# Antibody Fv replacements against Golgi SNAP receptor complex member 1

The target is Golgi SNAP receptor complex member 1, from Pentapetalae.

Target sequence: MEVSSSWDALRKQARKLEAQLDEQMNSYRKVVSTKVSTKSDTTETDLESGIDQLLKQLQQLNSQMQAWVSSGGSEMVSHTLTRHQEILQDLTQVLWVLNQ

Starting Fv, numbered sequentially along each chain (H: marks heavy-chain residues and L: light-chain residues; target residues have no prefix): VH: DVQLQESGPSLVKPSQTLSLTCSVTGDSISGGSWSWIRKFPGNRLEYMGFVESDGKAYYNPSLKSRISITRDTSKNQYYLDLNSVTTEDTATYYCANYDLDYWGQGTLVTVSA VL: DIVLTQSPATLSVTPGNSVSLSCRASQSVGIQLHWYQQKSHESPRLLIKYGRYSASGIPSRFSGSGSGTDFTLSINSVETEDFGMYFCQQEADDIFTFGGGTKLEIK

Computed backbone of the complex, before any changes:
Amino acid sequence: MEVSSSWDALRKQARKLEAQLDEQMNSYRKVVSTKVSTKSDTTETDLESGIDQLLKQLQQLNSQMQAWVSSGGSEMVSHTLTRHQEILQDLTQVLWVLNQ
Amino acid sequence: DVQLQESGPSLVKPSQTLSLTCSVTGDSISGGSWSWIRKFPGNRLEYMGFVESDGKAYYNPSLKSRISITRDTSKNQYYLDLNSVTTEDTATYYCANYDLDYWGQGTLVTVSA
Amino acid sequence: DIVLTQSPATLSVTPGNSVSLSCRASQSVGIQLHWYQQKSHESPRLLIKYGRYSASGIPSRFSGSGSGTDFTLSINSVETEDFGMYFCQQEADDIFTFGGGTKLEIK
Repeated sequence: MEVSSSWDALRKQARKLEAQLDEQMNSYRKVVSTKVSTKSDTTETDLESGIDQLLKQLQQLNSQMQAWVSSGGSEMVSHTLTRHQEILQDLTQVLWVLNQ
Repeated sequence: DVQLQESGPSLVKPSQTLSLTCSVTGDSISGGSWSWIRKFPGNRLEYMGFVESDGKAYYNPSLKSRISITRDTSKNQYYLDLNSVTTEDTATYYCANYDLDYWGQGTLVTVSA
Repeated sequence: DIVLTQSPATLSVTPGNSVSLSCRASQSVGIQLHWYQQKSHESPRLLIKYGRYSASGIPSRFSGSGSGTDFTLSINSVETEDFGMYFCQQEADDIFTFGGGTKLEIK
């Protein structure tokens, strides 16, 4: 048993990070859409860096949830993991699009 | 094949306790969280609460003084107790997993004198 | 409590036409909103998770959009089997809430 946290604890942490990312992504989108200056804006760079760090944390958490599922998870927890993986994939793509 | 099925009385008198059982087959309840939901006449859904993998339960504040959700992992069942019922508690009661993508068939409970 | 307001309460449509159902949250739920279909004498069926992801086995004519407070369920080319109740549900709080529902009926 390589997993140290319960499934419920891991999932609650994932939901918290996802909510933080949604909030930060909305702020970033607003800054990018109203910008008339160059990319040297410190506010834009700080938001992007913060979002990237939260995405790395969410990735690590999804990996822990995957390990939990692989070590003896059930059909229903596997299904829930897929929902969280889809959210991570979406948030990563949104950041990529906004950086173009 | 995860399946959930509600069981219990279909008729309960006012002031009594409504007690329902959800039997889960095809998966263990010990690793997840499990919910009770009810649908009133008129198609209004109300989330009643859930019980976590460690046995701790969380309740809709509107029901908090009257509701208890418990489980017995050895029977792979979890339970709803709703105290001091009135005719306003007449509803179809559903059990479901926490993510609400697996539901029981529902059981109509009528509260009538 | 997060209140979900669905509109319209009833939507009459001729099969083959497309419709949109609205769900509005009293405060932001981010992407933590799901859509359910419930036909007479059946249990609710998950259609759309996290505002836009189709559940397993859901026909492609169902799609979702929105985030924050405003969400839309779209049904392109409504079929006779689609008539029934539609509910939105939020999971931003641990105690979930449902919208009041939209009844989709034949015109």

All structures and binding outcomes here are computed predictions, not measurements.

## Threonine in place of L:Ala92

Threonine in place of L:Ala92 has no expected effect on affinity. This CDR-L3 alanine only grazes Arg15, and threonine finds no lasting contact. The starting design remains the parent, the best design so far, on which each mutant is built.

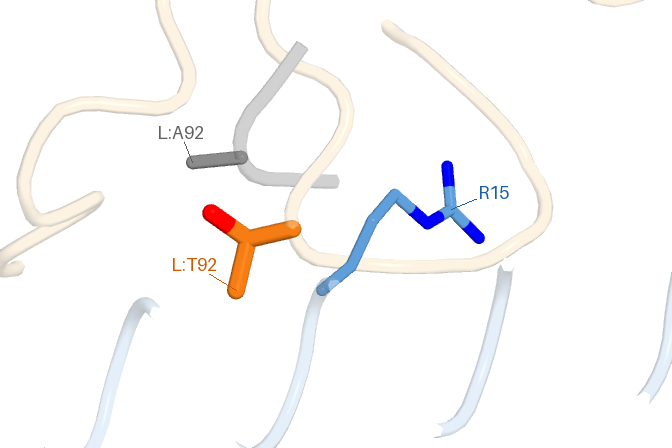
Threonine in place of L:Ala92 near Arg15, with the old side chain gray, the new one orange and target residues blue. The close-ups each come from a single predicted structure, whose polar contacts are dashed; some don't hold up in repeat predictions, and the text doesn't count them.

## Glutamine in place of H:Asp99

The mutant with glutamine in place of H:Asp99 is predicted to bind more weakly than the parent. In CDR-H3, the aspartate forms a salt bridge with Arg11 and a hydrogen bond to Thr80. The mutant cannot be placed reliably on the target, plausibly because glutamine lacks the charge to pair with arginine. Aspartate stays.

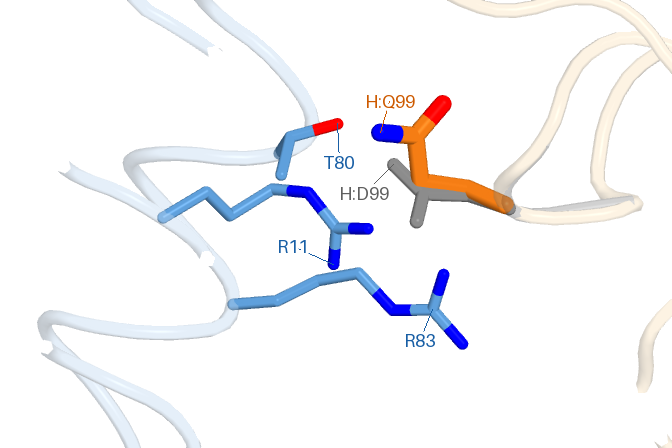
Glutamine in place of H:Asp99, overlaid on the parent's pose, with Arg11, Thr80 and Arg83.

## Aspartate in place of L:Gly30

Putting aspartate in place of L:Gly30 should weaken binding in the model. The CDR-L1 glycine just reaches Asp22, and the mutant's pose is uncertain. A carboxylate here is probably repelled by Asp22 and nearby Glu23. The replacement is dropped.

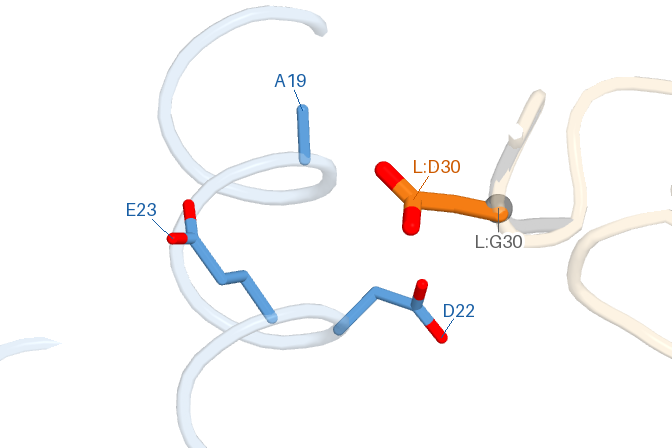
Aspartate in place of L:Gly30, overlaid on the parent's pose, with Ala19, Asp22 and Glu23.

## Lysine in place of L:Tyr53 and proline in place of L:Asp93

With lysine in place of L:Tyr53 and proline in place of L:Asp93, the predicted effect on affinity is detrimental. The CDR-L2 tyrosine lies against Glu86 and Asp90 and hydrogen-bonds to the latter, while L:Asp93 only brushes Arg15. No dependable pose emerges. Losing the ring or constraining CDR-L3 with proline could be responsible, and neither replacement is kept.

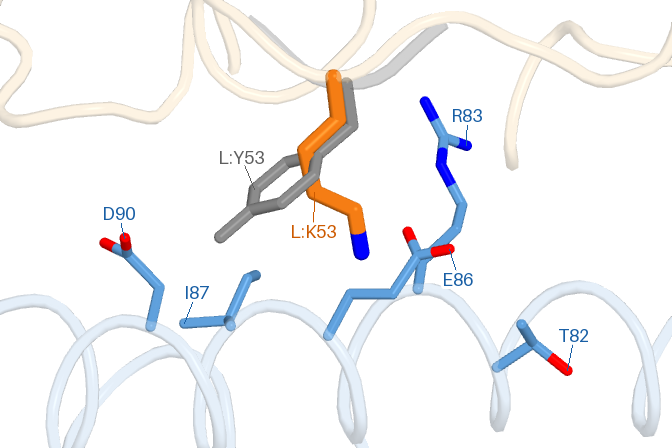
Lysine in place of L:Tyr53, overlaid on the parent's pose, with Arg83, Glu86, Ile87 and Asp90.

## Asparagine in place of L:Asp94

The mutant with asparagine in place of L:Asp94 is expected to bind about as well as the parent. The CDR-L3 aspartate skims Arg15, and asparagine skims both Lys12 and Arg15, so the charge appears to matter little. New contacts elsewhere, from H:Asp27 to the Glu75 backbone and L:Ile31 to Asp22, bring no clear gain. The parent stands.

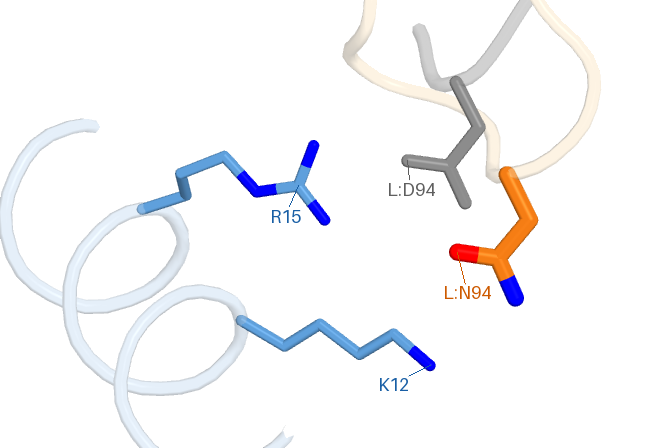
Asparagine in place of L:Asp94, with Lys12 and Arg15.

## Alanine in place of L:Gly30

Putting alanine in place of L:Gly30 is predicted to tighten binding. Where glycine hardly meets Asp22, alanine rests against both Ala19 and Asp22. Its methyl group seems to fill a small gap without the repulsion that aspartate would bring. H:Asp27 also gains hydrogen bonds to the backbone of Glu75 and Met76. This mutant becomes the parent.

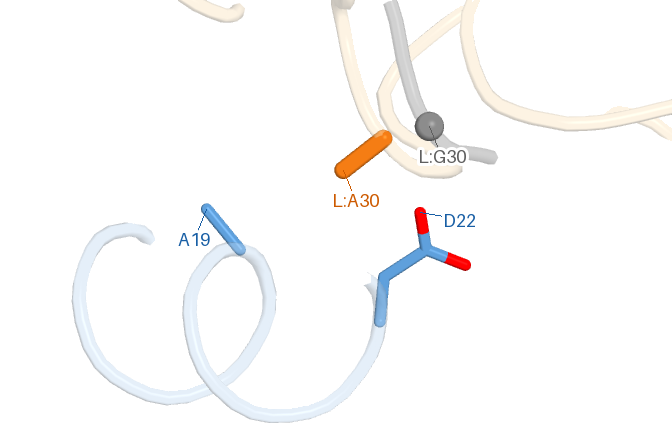
Alanine in place of L:Gly30, with Ala19 and Asp22.

## Glutamine in place of L:Asp93

Glutamine in place of L:Asp93 has essentially no predicted effect on affinity. The aspartate has no consistent partner in this parent, and glutamine only grazes Arg15, suggesting a peripheral position. It is not carried forward.

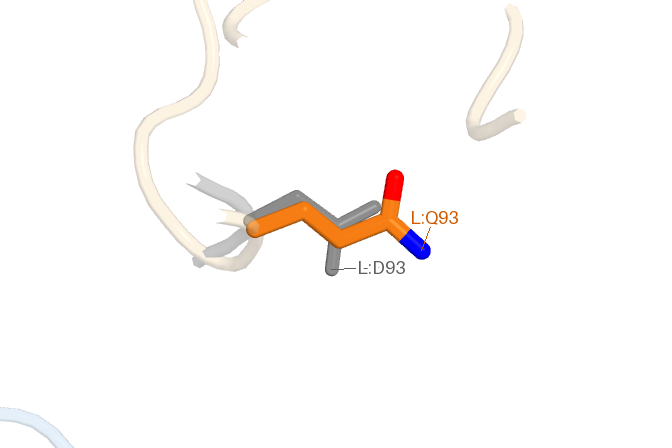
Glutamine in place of L:Asp93, with no target residue near enough to draw.

## Aspartate in place of L:Glu91

The mutant with aspartate in place of L:Glu91 and the parent are expected to bind alike. The CDR-L3 glutamate forms a salt bridge with Arg11, lies against Arg15 and hydrogen-bonds to it through the backbone. The shorter aspartate keeps those Arg15 contacts and moves its salt bridge to Arg15, apparently an even trade. Glutamate stays.

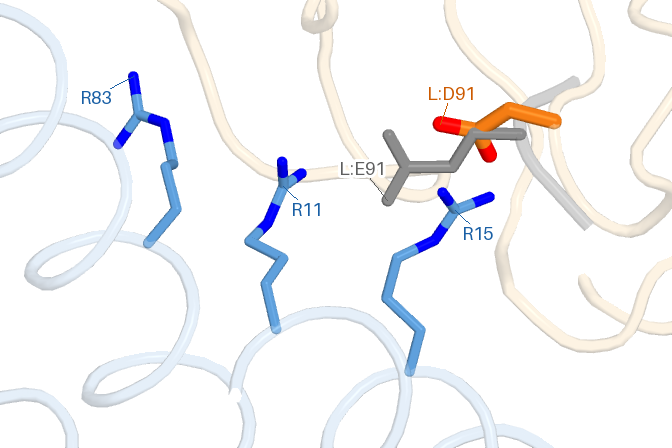
Aspartate in place of L:Glu91, with Arg11, Arg15 and Arg83.

## Phenylalanine in place of L:Tyr50

Putting phenylalanine in place of L:Tyr50 should leave predicted binding much the same. Either ring in this CDR-L2 position sits against Arg83 and Ile87, so the hydroxyl looks dispensable. Phenylalanine also reaches His84, while H:Asp27 loses its hydrogen bonds to the target backbone. The parent is unchanged.

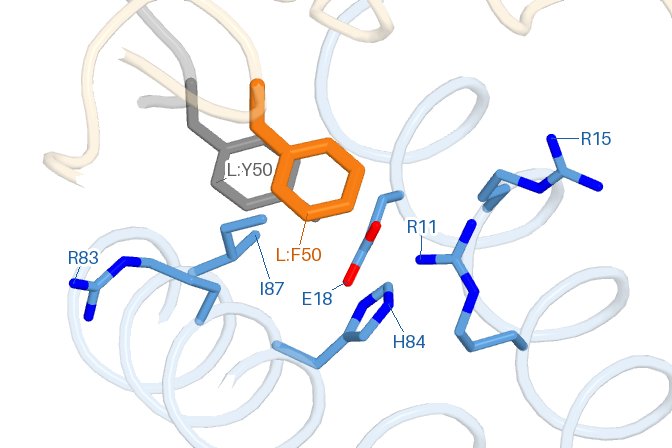
Phenylalanine in place of L:Tyr50, with neighbors including Arg83, His84 and Ile87.

## Serine in place of H:Asp101 and glycine in place of L:Asp93

With serine in place of H:Asp101 and glycine in place of L:Asp93, the predicted effect on affinity is strongly detrimental, and the pose becomes unreliable. In the parent, H:Asp101 of CDR-H3 only lightly meets His79 and Arg83, and L:Asp93 has no steady partner, so the contacts do not explain so large a loss. Lost negative charge or altered loop shape may contribute. Both replacements are dropped.

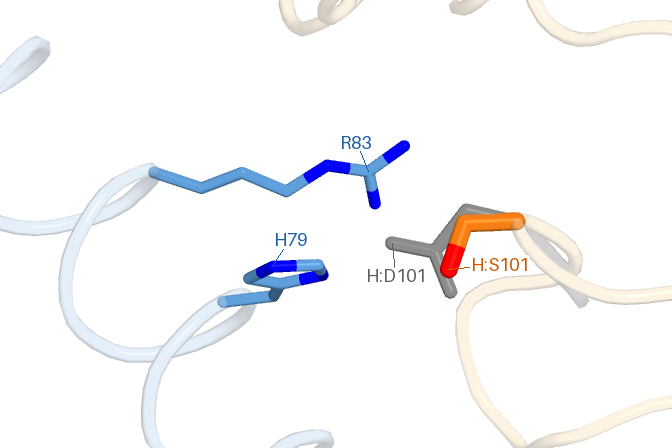
Serine in place of H:Asp101, overlaid on the parent's pose, with His79 and Arg83.

## Leucine in place of L:Ile31

The mutant with leucine in place of L:Ile31 is predicted to bind more tightly than the parent. The CDR-L1 isoleucine leans on Ile87, whereas leucine holds no steady contact. H:Asp99 settles against Arg83, but L:Glu91 loses its Arg11 salt bridge and its packing with Arg15. These shifts do not readily explain the gain. This mutant becomes the parent.

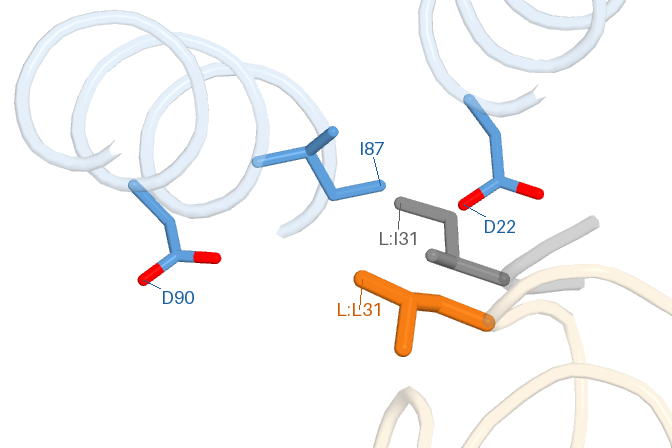
Leucine in place of L:Ile31, with Asp22, Ile87 and Asp90.

## Histidine in place of H:Ser28 and arginine in place of H:Ser33

Putting histidine in place of H:Ser28 and arginine in place of H:Ser33 is expected to weaken binding greatly. In CDR-H1, H:Ser28 brushes Ser74 and H:Ser33 hydrogen-bonds to Asp8. The mutant has no trustworthy pose. A bulky cation near Arg11 and Arg15 may be unwelcome, though the histidine could also contribute. Both serines stay.

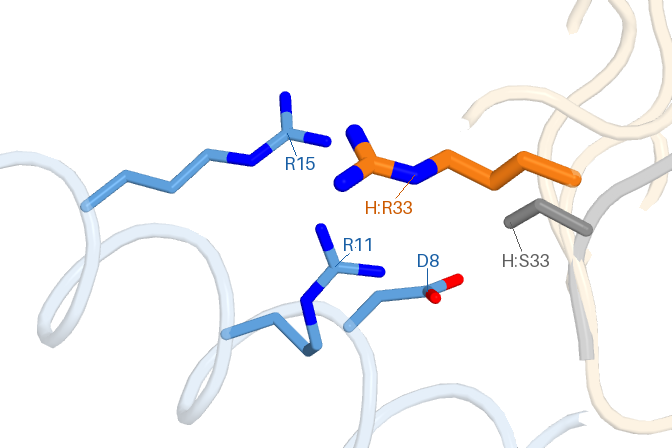
Arginine in place of H:Ser33, with Asp8, Arg11 and Arg15.

## Arginine in place of L:Tyr53

Arginine in place of L:Tyr53 has little expected effect on affinity. Tyrosine lies against Asp90 and hydrogen-bonds to it. Arginine instead forms a salt bridge there, and runs along Glu86 with a hydrogen bond to its backbone. Meanwhile Arg11 trades H:Asp99 for H:Glu52 and H:Tyr98. This acidic patch evidently tolerates a cation, so charge alone is unlikely to explain the earlier lysine and proline mutant. Tyrosine stays.

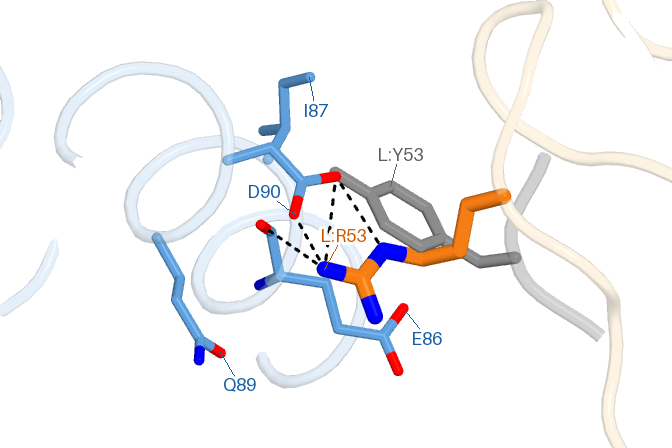
Arginine in place of L:Tyr53, with Glu86, Ile87, Gln89 and Asp90.

## Leucine in place of H:Ser53 and glutamate in place of L:Phe96

The mutant with leucine in place of H:Ser53 and glutamate in place of L:Phe96 is predicted to bind more weakly than the parent. The CDR-H2 serine hydrogen-bonds to Asp8 through side chain and backbone, and leucine exchanges this for contact with Trp7 and Trp68. L:Phe96 grazes Arg15, while glutamate finds no partner. H:Asp27 also ends up near the like-charged Glu75. New hydrogen bonds from H:Gly31 to Ser74 and L:Gln32 to Glu18 seem not to compensate. Either replacement could be the cause, and neither is kept.

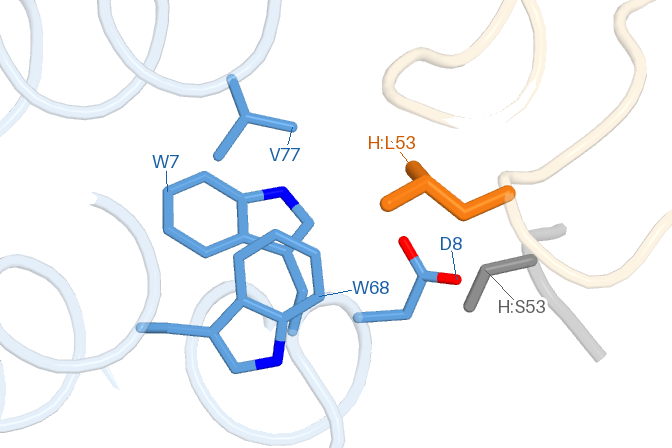
Leucine in place of H:Ser53, with Trp7, Asp8, Trp68 and Val77.

## Tyrosine in place of H:Gly31 and glutamate in place of H:Tyr98

Putting tyrosine in place of H:Gly31 and glutamate in place of H:Tyr98 is predicted to make binding much tighter. The CDR-H1 glycine scarcely reaches Trp7, Trp68 and Val77, whereas tyrosine lies against Trp68 and Ser74. In CDR-H3, H:Tyr98 rests on Arg11 and hydrogen-bonds to Arg15. Glutamate gives up that bond but keeps the packing and adds a salt bridge to Arg11, despite sitting near Asp8.

Elsewhere, H:Asp101 closes on His79 and L:Leu31 engages Glu18 and Asp22, while L:Arg52 loses its Asp90 salt bridge. Aromatic packing and charge pairing may both help, but their shares cannot be separated. Both replacements are kept.

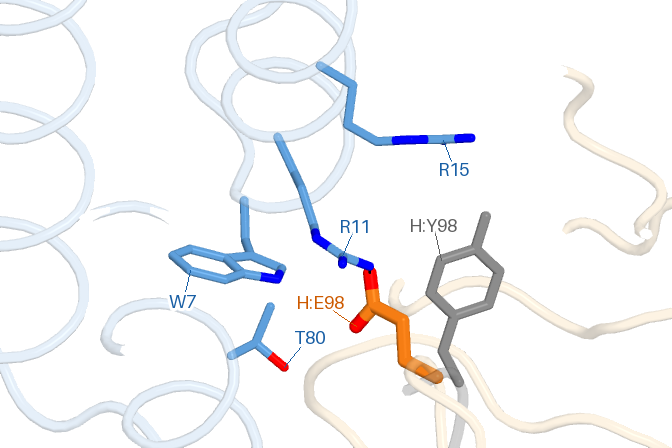
Glutamate in place of H:Tyr98, with Trp7, Arg11, Arg15 and Thr80.

## The resulting design

The best design carries L:Ala30, L:Leu31, H:Tyr31 and H:Glu98. Its interface is confidently modelled, and it is predicted to bind far more tightly than the starting Fv.

Final sequence: VH: DVQLQESGPSLVKPSQTLSLTCSVTGDSISYGSWSWIRKFPGNRLEYMGFVESDGKAYYNPSLKSRISITRDTSKNQYYLDLNSVTTEDTATYYCANEDLDYWGQGTLVTVSA VL: DIVLTQSPATLSVTPGNSVSLSCRASQSVALQLHWYQQKSHESPRLLIKYGRYSASGIPSRFSGSGSGTDFTLSINSVETEDFGMYFCQQEADDIFTFGGGTKLEIK

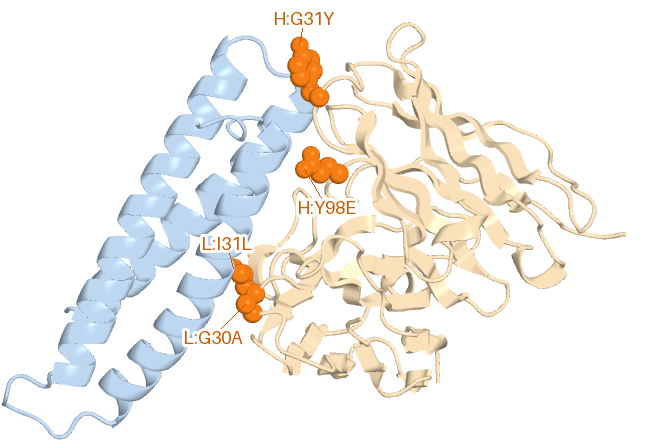
The final complex, with the target pale blue, the binder pale orange and side chains that differ from the start as orange spheres.

## What the target wants from a binder

The predictions favor acidic side chains facing the target's basic residues. H:Glu98 and H:Asp99 pair with Arg11, H:Asp99 and H:Asp101 with Arg83, and either acid at L:91 with Arg15. Around these, they favor a ring at L:50 against Arg83 and Ile87, and tyrosine or arginine at L:53 facing Asp90. Small, uncharged alanine suits L:30 beside Ala19, and leucine is preferred to isoleucine at L:31.

The best model also has H:Ser53 hydrogen-bonded to Asp8 and H:Tyr31 against Trp68, though neither position is tested alone. Met76 is enclosed by H:Val2, H:Asp27, H:Trp34, H:Asn97 and H:Tyr102, all left unchanged. Single replacements at L:92 to L:94 make little difference.

The predictions argue against an acid at L:30 and against neutralizing H:Asp99. From paired replacements only, they also suggest caution with bulky residues at H:28, H:33 and H:53, removal of the H:101 acid, lysine at L:53, proline or glycine at L:93, and glutamate at L:96.